Point mutations in a minibinder against a YfiR family protein

The target was a YfiR family protein from Sphingomonadales.

Target sequence: MACRTALTRLLAALLIAGAAAPAGAQLRDDRVTAGFLPKLAHYVEWPEGARPGAGEPMTLCVLGIDPFGPILEQAARRQAVLGHRLAVRHLQDAGRAEGCAMAYVQGSSGRTTAAMLAALKGKPVLTVTDARFGEVRGMVHFAVQNGRVGFHIDDQAAADAGLGISSRLLGIARSVRQRGP

Starting binder sequence: MEIDNEKLPDDEKAKRFLEVFKDLAKEVGPGDIDDDIEIIQLMFSVEPTKEMLEFYEELEKRK

Structure prediction before any mutation:
């Protein structure tokens, strides 16, 4: 009885939220994006030399502007990926990004975002961007459509970096740029 | 080539959502499952299925 009541309340709230209130949508979109961002790690395969060692955290880096504040760290603390805790690092640019498994990248402009992504090119780092803050795309690009947060995946870019992305994550992305033959 | 998953039927989207939800519940355990459900459901505009509700009830028993 208590389990059904809790599930029913959550599902009913989601149905009402699907009708979308405009005033709080940006804060809710940040919370959803920040909440899902650490979960991406469950669906990515890093090459052997880029995986955390035993007892070491998996590092999620925020490069440049941080739109999430404490929400991302709170969401990351709730995650354990293949037995590794997630640690969040805040960096000004890609120059100190060694050791990042994932990088959320947001420059002050499209040009600075593109420059940070270019500096990560070829490194086994899952790059993440958000359409709310520019059109330049990392491997995972969050976007809001019809009041709903989703994402696009560039699987070719992931392949170029030596990363594998689970077909399950590809299957729930809005669109996928497929890796080539 | 680009795949467009937005054109999938609602029941196929719900099936894919359930598989992701099962994965996440296994990896992180049941402790924050309500928050995980809220986040995933806000990313998917699908009605809860009987199968989803049954899986969630099974997870609650593990507490």
């Amino acid at each position: 009885m208590a389990c059904r009541t809790a599930l029913t309340r959550l599902l009913a709230a989601l149905l009402i939220a699907g009708a979308a209130a405009p005033a709080g949508a940006q804060l809710r979109d940040d919370r959803v994006t920040a909440g899902f961002l650490p979960k991406l790690a469950h669906y990515v395969e890093w090459p052997e030399g880029a995986r955390p060692g035993a007892g070491e955290p998996m590092t999620l880096c925020v490069l440049g502007i941080d739109p999430f504040g404490p929400i991302l760290e709170q969401a990351a603390r709730r995650q354990a990926v293949l037995g590794h805790r997630l640690a969040v690092r805040h960096l000004q640019d890609a120059g100190r990004a060694e050791g990042c498994a994932m990088a959320y990248v947001q420059g002050s402009s499209g040009r600075t975002t593109a420059a940070m992504l270019a500096a990560l090119k070829g490194k086994p780092v899952l790059t993440v961007t958000d359409a709310r803050f520019g059109e330049v795309r990392g491997m995972v690009h969050f976007a809001v459509q019809n009041g709903r947060v989703g994402f696009h995946i560039d699987d070719q870019a992931a392949a170029d970096a030596g990363l594998g992305i689970s077909s399950r994550l590809l299957g729930i992305a809005r669109s996928v740029r497929q890796r080539g033959p | 080539m680009e795949i467009d998953n937005e054109k999938l039927p609602d029941d196929e989207k719900a099936k894919r959502f359930l598989e992701v939800f099962k994965d996440l519940a296994k990896e992180v355990g049941p402790g924050d499952i309500d928050d995980d459900i809220e986040i995933i459901q806000l990313m998917f505009s699908v009605e809860p299925t009987k199968e989803m509700l049954e899986f969630y009830e099974e997870l609650e028993k593990r507490k």

All structures and outcomes described here were predicted by computation, and none was measured in an experiment.

The first candidate carried Asn5Leu and was predicted to underperform the starting design, which remained the current lead. In a binder loop, Asn5 had hydrogen bonded to the backbone of target Leu170, Gly171 and Ala173. Leucine kept the main-chain bond to target Arg174, but its nonpolar side chain could only rest against Gly171, Ile172 and Ala173. Losing the amide's hydrogen bonds may have carried a cost in this background.

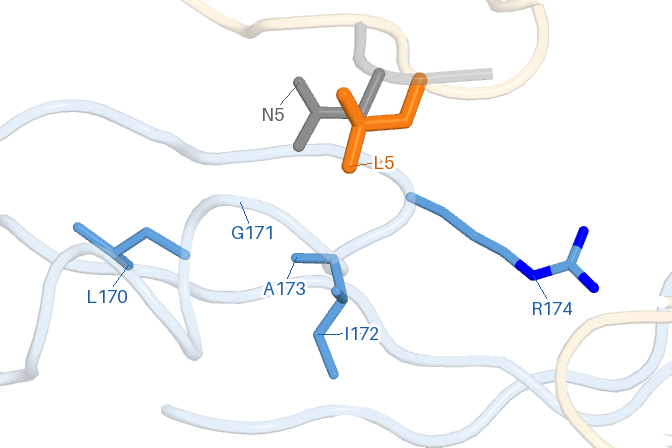
Asn5Leu beside target Leu170 through Arg174, with the old side chain in gray, the new one in orange and target residues in blue. These views use one predicted model apiece and draw its polar contacts as dashes; a bond that most other predictions lack is treated as absent in the text.

The Leu42Asp variant was compared with the current lead, and its predicted binding was judged equivalent. Leu42, in the binder's second helix, lay against target Arg28 and Val32, and aspartate touched the same residues. Since a short, charged group could stand in for leucine, the hydrophobic contact probably contributed little. The mutation was not kept.

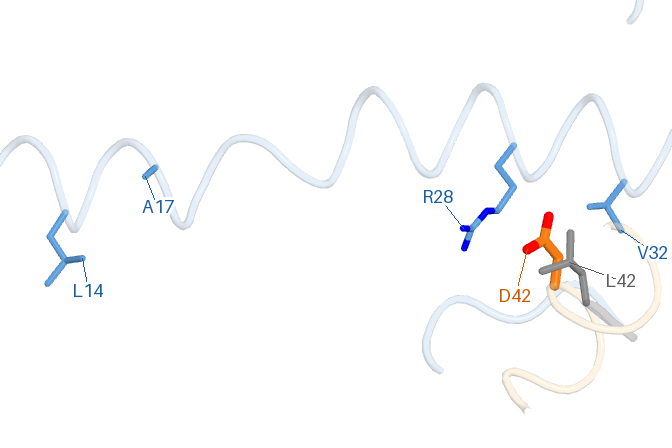
Leu42Asp with target residues including Arg28 and Val32.

Introducing Phe44Ser raised the binder's predicted affinity, and this candidate became the current lead. In the loop after the second helix, phenylalanine had only grazed target Arg148. With serine there, the backbones of binder Ser44 and Gln41 both hydrogen bonded to that arginine. Removing a bulky, little-used ring may have let the main chain settle against it.

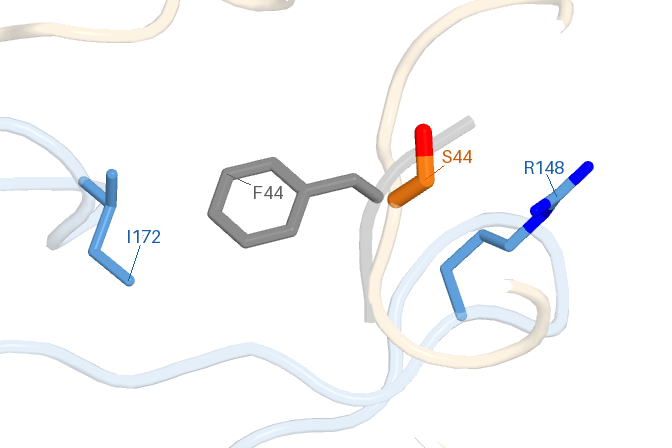
Phe44Ser with target Arg148 and Ile172.

Asn5Leu was tried again, now alongside Ser44, and the binder was expected to track the current lead closely. Leucine again gave up the side-chain hydrogen bonds, touched target Gly171 and Ala173, and preserved the backbone bond to Arg174. The contacts did not explain the different outcome, but asparagine's advantage was evidently not a constant one. Asn5 was retained.

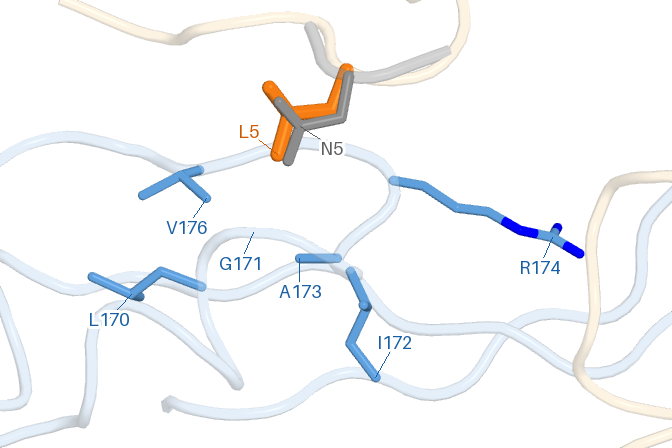
Asn5Leu in the Ser44 background, with target Leu170 through Arg174 and Val176.

The Met43Tyr variant was judged worse than the current lead in computed binding and was dropped. Met43, in the binder's second helix, sat among target Val32, Phe36, Val149 and Phe151. Tyrosine kept most of these neighbors but reached Phe142 instead of Phe151. A flexible, nonpolar methionine probably fitted this hydrophobic pocket better than a rigid ring tipped with a hydroxyl.

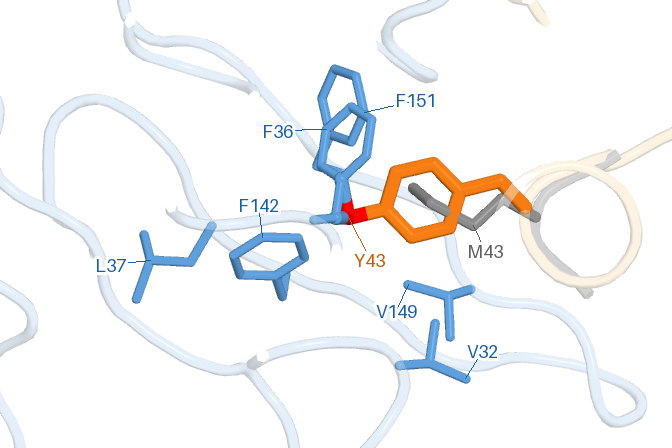
Met43Tyr with target Val32, Phe36, Phe142, Val149 and Phe151.

Placing Glu2Lys in the binder's N-terminal strand lowered its modelled affinity, so Glu2 stayed. Glutamate had lain against target Ser175 and hydrogen bonded to it, whereas lysine only brushed Ser175, Val176 and Gln178. Binder Ile3 and Phe21 gained contacts with target Val176 and Lys39, respectively, but binder Glu27, Asp32 and Gln41 lost theirs with target His42, Arg78 and Arg148. The missing hydrogen bond and a positive charge near an arginine-rich surface may both have contributed.

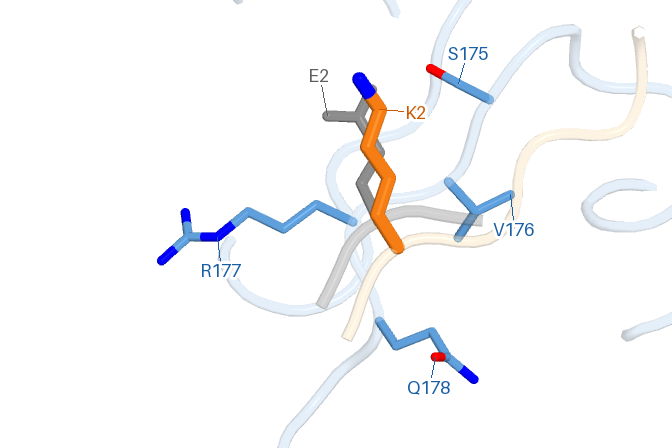
Glu2Lys with target Ser175 through Gln178.

With Ser44Glu included, the binder was predicted to fall behind the current lead, and serine was kept. Glutamate made the same backbone hydrogen bond to target Arg148 and, despite its opposite charge, added no salt bridge. The contacts therefore left the decline unexplained, although serine's advantage over both phenylalanine and glutamate suggested that this loop position suited a small residue.

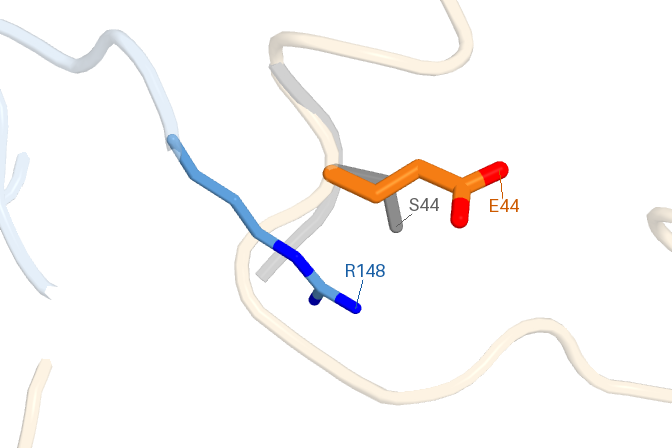
Ser44Glu with target Arg148.

The Glu27Leu candidate was weighed against the current lead and came out about equal in predicted binding. At this site in the binder's first helix, glutamate and leucine both leaned on target His42. The contact apparently had no need of a negative charge and gained nothing from a more hydrophobic partner. The mutation was set aside.

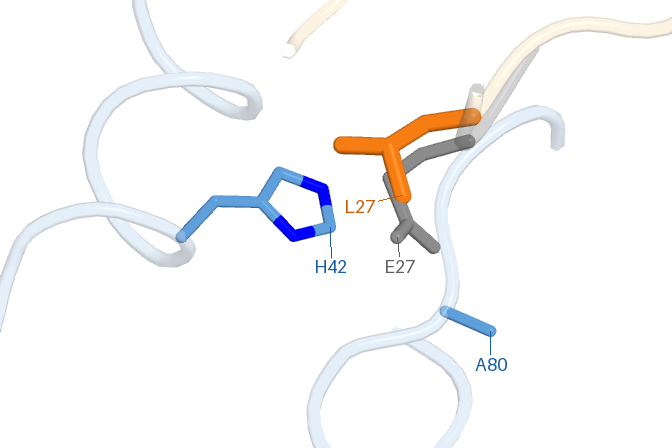
Glu27Leu with target His42 and Ala80.

Introducing Leu42Phe left the predicted affinity about where it was, and the current lead stood. Phenylalanine kept leucine's contacts with target Arg28 and Val32 and also reached Arg148, while its backbone bonded to Arg148 in place of Val149. Binder Gln41 and Ser44 lost their own bonds to that arginine, and binder Asp23 gained one to target Tyr43. These gains and losses may have cancelled.

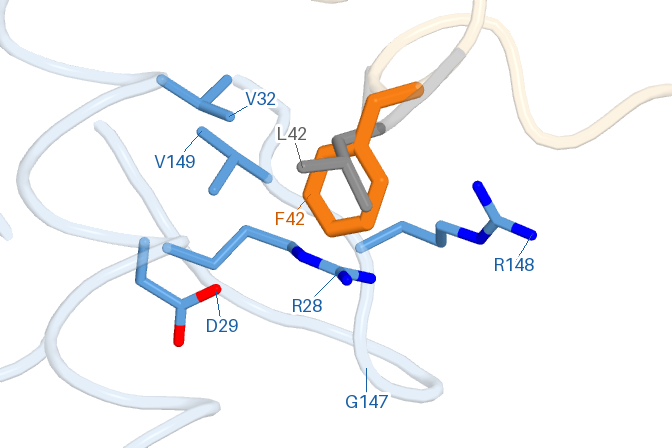
Leu42Phe with target Arg28, Val32, Arg148 and Val149.

A binder carrying Asn5His was expected to keep pace with the current lead, and the mutation was not adopted. Histidine retained the hydrogen bond to the backbone of target Ala173 and the main-chain bond to Arg174. It lost the bonds to Leu170 and Gly171, lying instead against Gly171 and Arg174. Surface contact from the ring may have made up for the polar interactions it gave away.

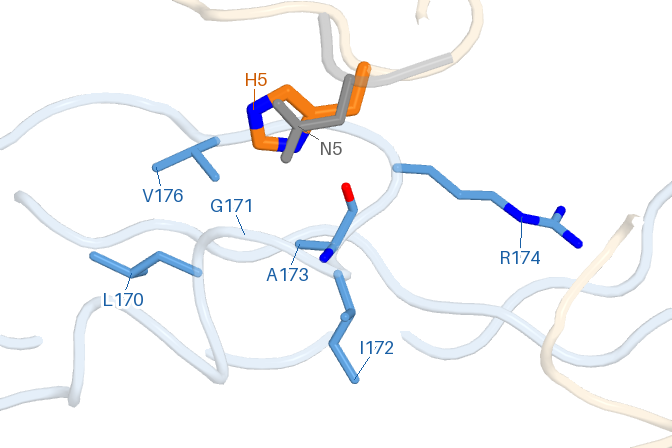
Asn5His with target Leu170 through Arg174 and Val176.

The Leu42Gly variant was judged better in predicted binding and became the current lead, with Ser44 carried along. Glycine gave up the contacts with target Arg28 and Val32, keeping only the main-chain hydrogen bond to Val149, and binder Glu27 lost its contact with target His42. No new contact accounted for the gain. As leucine, aspartate and phenylalanine had performed alike, one possibility was that the backbone mattered most here and sat more easily without a side chain.

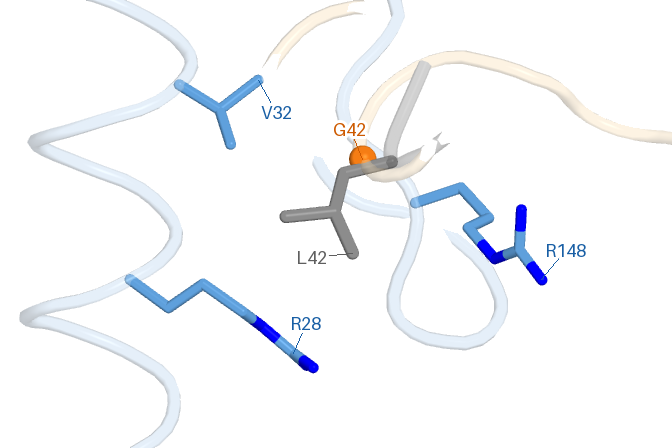
Leu42Gly with target Arg28, Val32 and Arg148.

Introducing Asp35Glu into the binder's second helix reduced its computed affinity, and aspartate was retained. Both acids formed a salt bridge with target Arg78, and the candidate even added contacts from binder Phe17 to target Ile172 and from binder Phe21 to target Lys39. The contacts offered no clear cause, though the extra methylene may have made the bridge less favorable in geometry.

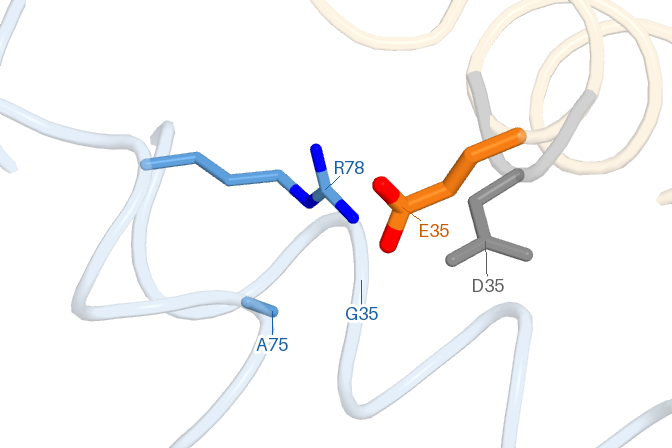
Asp35Glu with target Gly35, Ala75 and Arg78.

With Glu27His included, the binder was predicted to outbind the current lead, and the mutation was carried forward with Gly42 and Ser44. Glu27 had by then been only marginally in touch with target His42, and histidine made no lasting contact with the target. Nearby, binder Asp23 gained a hydrogen bond to target Tyr43. The benefit was thus probably indirect. Removal of the negative charge seemed an incomplete explanation, since leucine had earlier removed it without benefit.

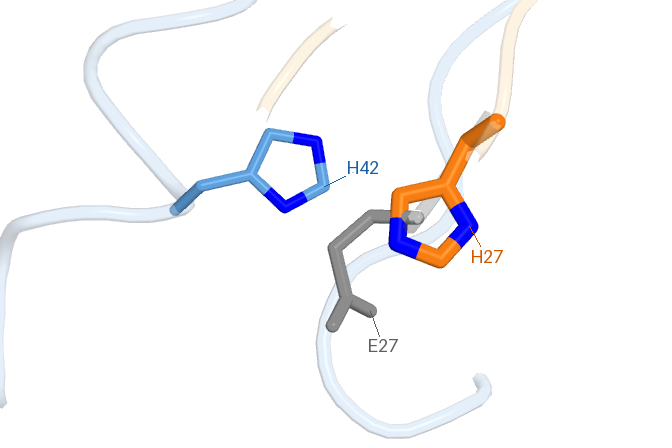
Glu27His with target His42.

The Glu6Asp variant was set against the new lead, and its modelled binding was judged comparable. In this binder loop, either residue lay along target Arg174 and shared a main-chain hydrogen bond with it. Shortening the side chain preserved both the charge and the backbone pairing, which probably explained the tolerance. Glu6 was kept.

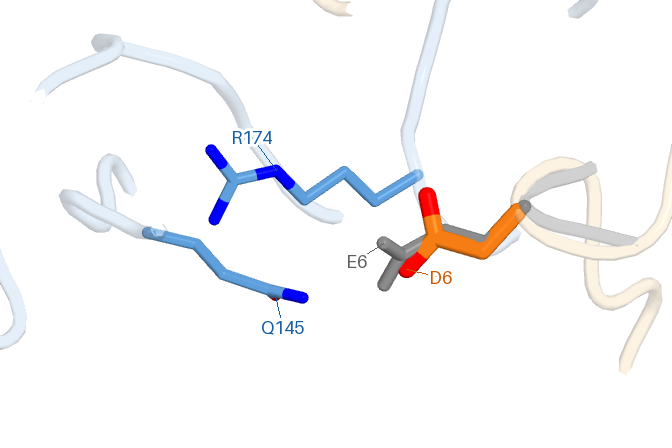
Glu6Asp with target Gln145 and Arg174.

Introducing Asp32Trp lowered the predicted affinity sharply, and the candidate was rejected. Asp32, in the binder's second helix, had rested against target Arg78 and formed a salt bridge with it. Tryptophan made only glancing contact with Arg78 and Gln79. The mutation removed a charge pair and inserted a large ring at once, and either change could have contributed to so large a decline.

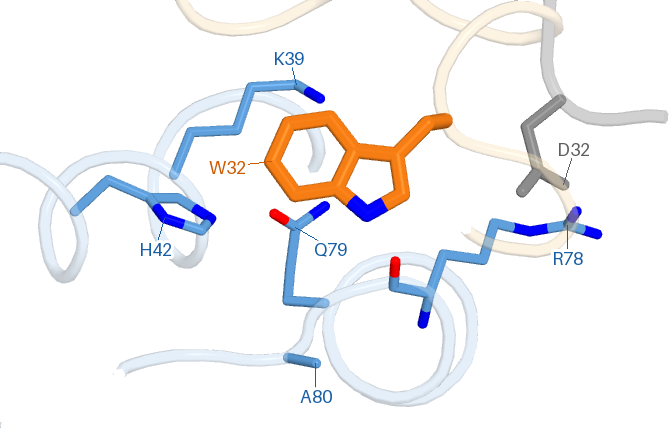
Asp32Trp, with the old binder laid onto the new pose, and target Lys39, His42, Arg78, Gln79 and Ala80.

With Val20Leu in its first helix, the binder was expected to stay level with the current lead, so valine remained. Valine had contacted target Tyr43, Arg168 and Ile172, and leucine extended this to Phe36 and Leu169. However, the backbone hydrogen bond to target Tyr43 disappeared, and binder Glu19 no longer lay against target Arg168. The wider hydrophobic contact may merely have offset those losses.

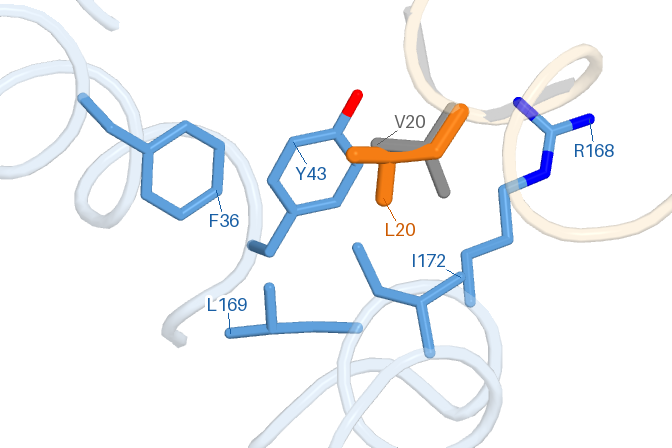
Val20Leu with target Phe36, Tyr43, Arg168, Leu169 and Ile172.

The Phe17Glu variant was judged poorer than the current lead in predicted binding and was discarded. Phe17, in the binder's first helix, had only skimmed target Ile172. Glutamate touched it more fully, and binder Leu24 and Val46 gained interactions with target Phe36 and Arg148, respectively. Yet binder Val20 lost its hold on target Tyr43, as did binder Phe21 on target Phe36. The phenylalanine may have served mainly to position the helix, a role poorly suited to a charged residue.

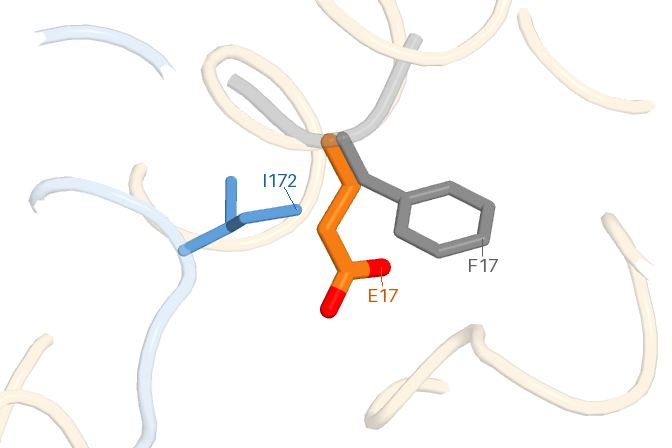
Phe17Glu with target Ile172.

Introducing Arg16Tyr weakened the binder's predicted affinity, and arginine was kept. From the first helix, Arg16 had reached target Gly171 and hydrogen bonded to its backbone. Tyrosine scarcely met Gly171 and Ile172, and binder Val20 lost its backbone bond to target Tyr43. A long, flexible hydrogen bond donor was probably better able to reach the target's main chain than a stiff aromatic ring.

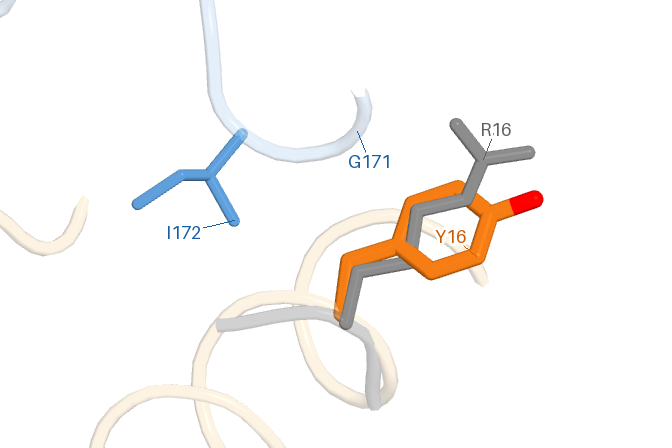
Arg16Tyr with target Gly171 and Ile172.

The best design in the series was Glu27His/Leu42Gly/Phe44Ser. It was predicted to bind far better than the starting design, and its interface was modelled with confidence.

Final binder sequence: MEIDNEKLPDDEKAKRFLEVFKDLAKHVGPGDIDDDIEIIQGMSSVEPTKEMLEFYEELEKRK

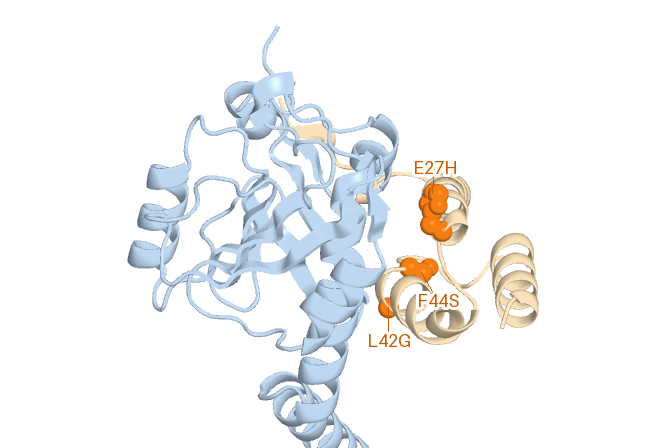
The whole final complex, with the target in pale blue, the binder in pale orange and the side chains that differ from the start as orange spheres.

Taken together, the predictions favored a binder that paired with the target's backbone, covered its hydrophobic patches and met its basic residues with acids. Binder Met1, Ile3, Asn5 and Glu6 made main-chain bonds along target Arg174 to Gln178. Around this segment, glutamate was preferred to lysine at binder position 2 and arginine to tyrosine at 16, in each case the residue that formed a hydrogen bond. Positions 5 and 6 were more tolerant, although nothing tried there surpassed asparagine and glutamate.

The hydrophobic contacts centered on binder Met43, where a flexible, nonpolar side chain was favored, supported by Val20, Phe21, Leu24 and Ile39. Position 20 also accepted leucine, and Phe17 was worth keeping despite its slight direct contact. Short acids were favored at binder positions 32 and 35, facing target Arg78, while binder Glu19, Asp36 and Glu38 paired with target Arg168, Lys39 and Arg31, respectively.

Near target Arg148 and Val149, where the binder bonded through its backbone, the predictions favored glycine at 42 and serine at 44. Histidine was preferred at 27, without a direct contact to explain it. The predictions disfavored tyrosine at binder position 43, phenylalanine or glutamate at 44, glutamate at 17 or 35 and, most strongly, a bulky tryptophan in place of Asp32.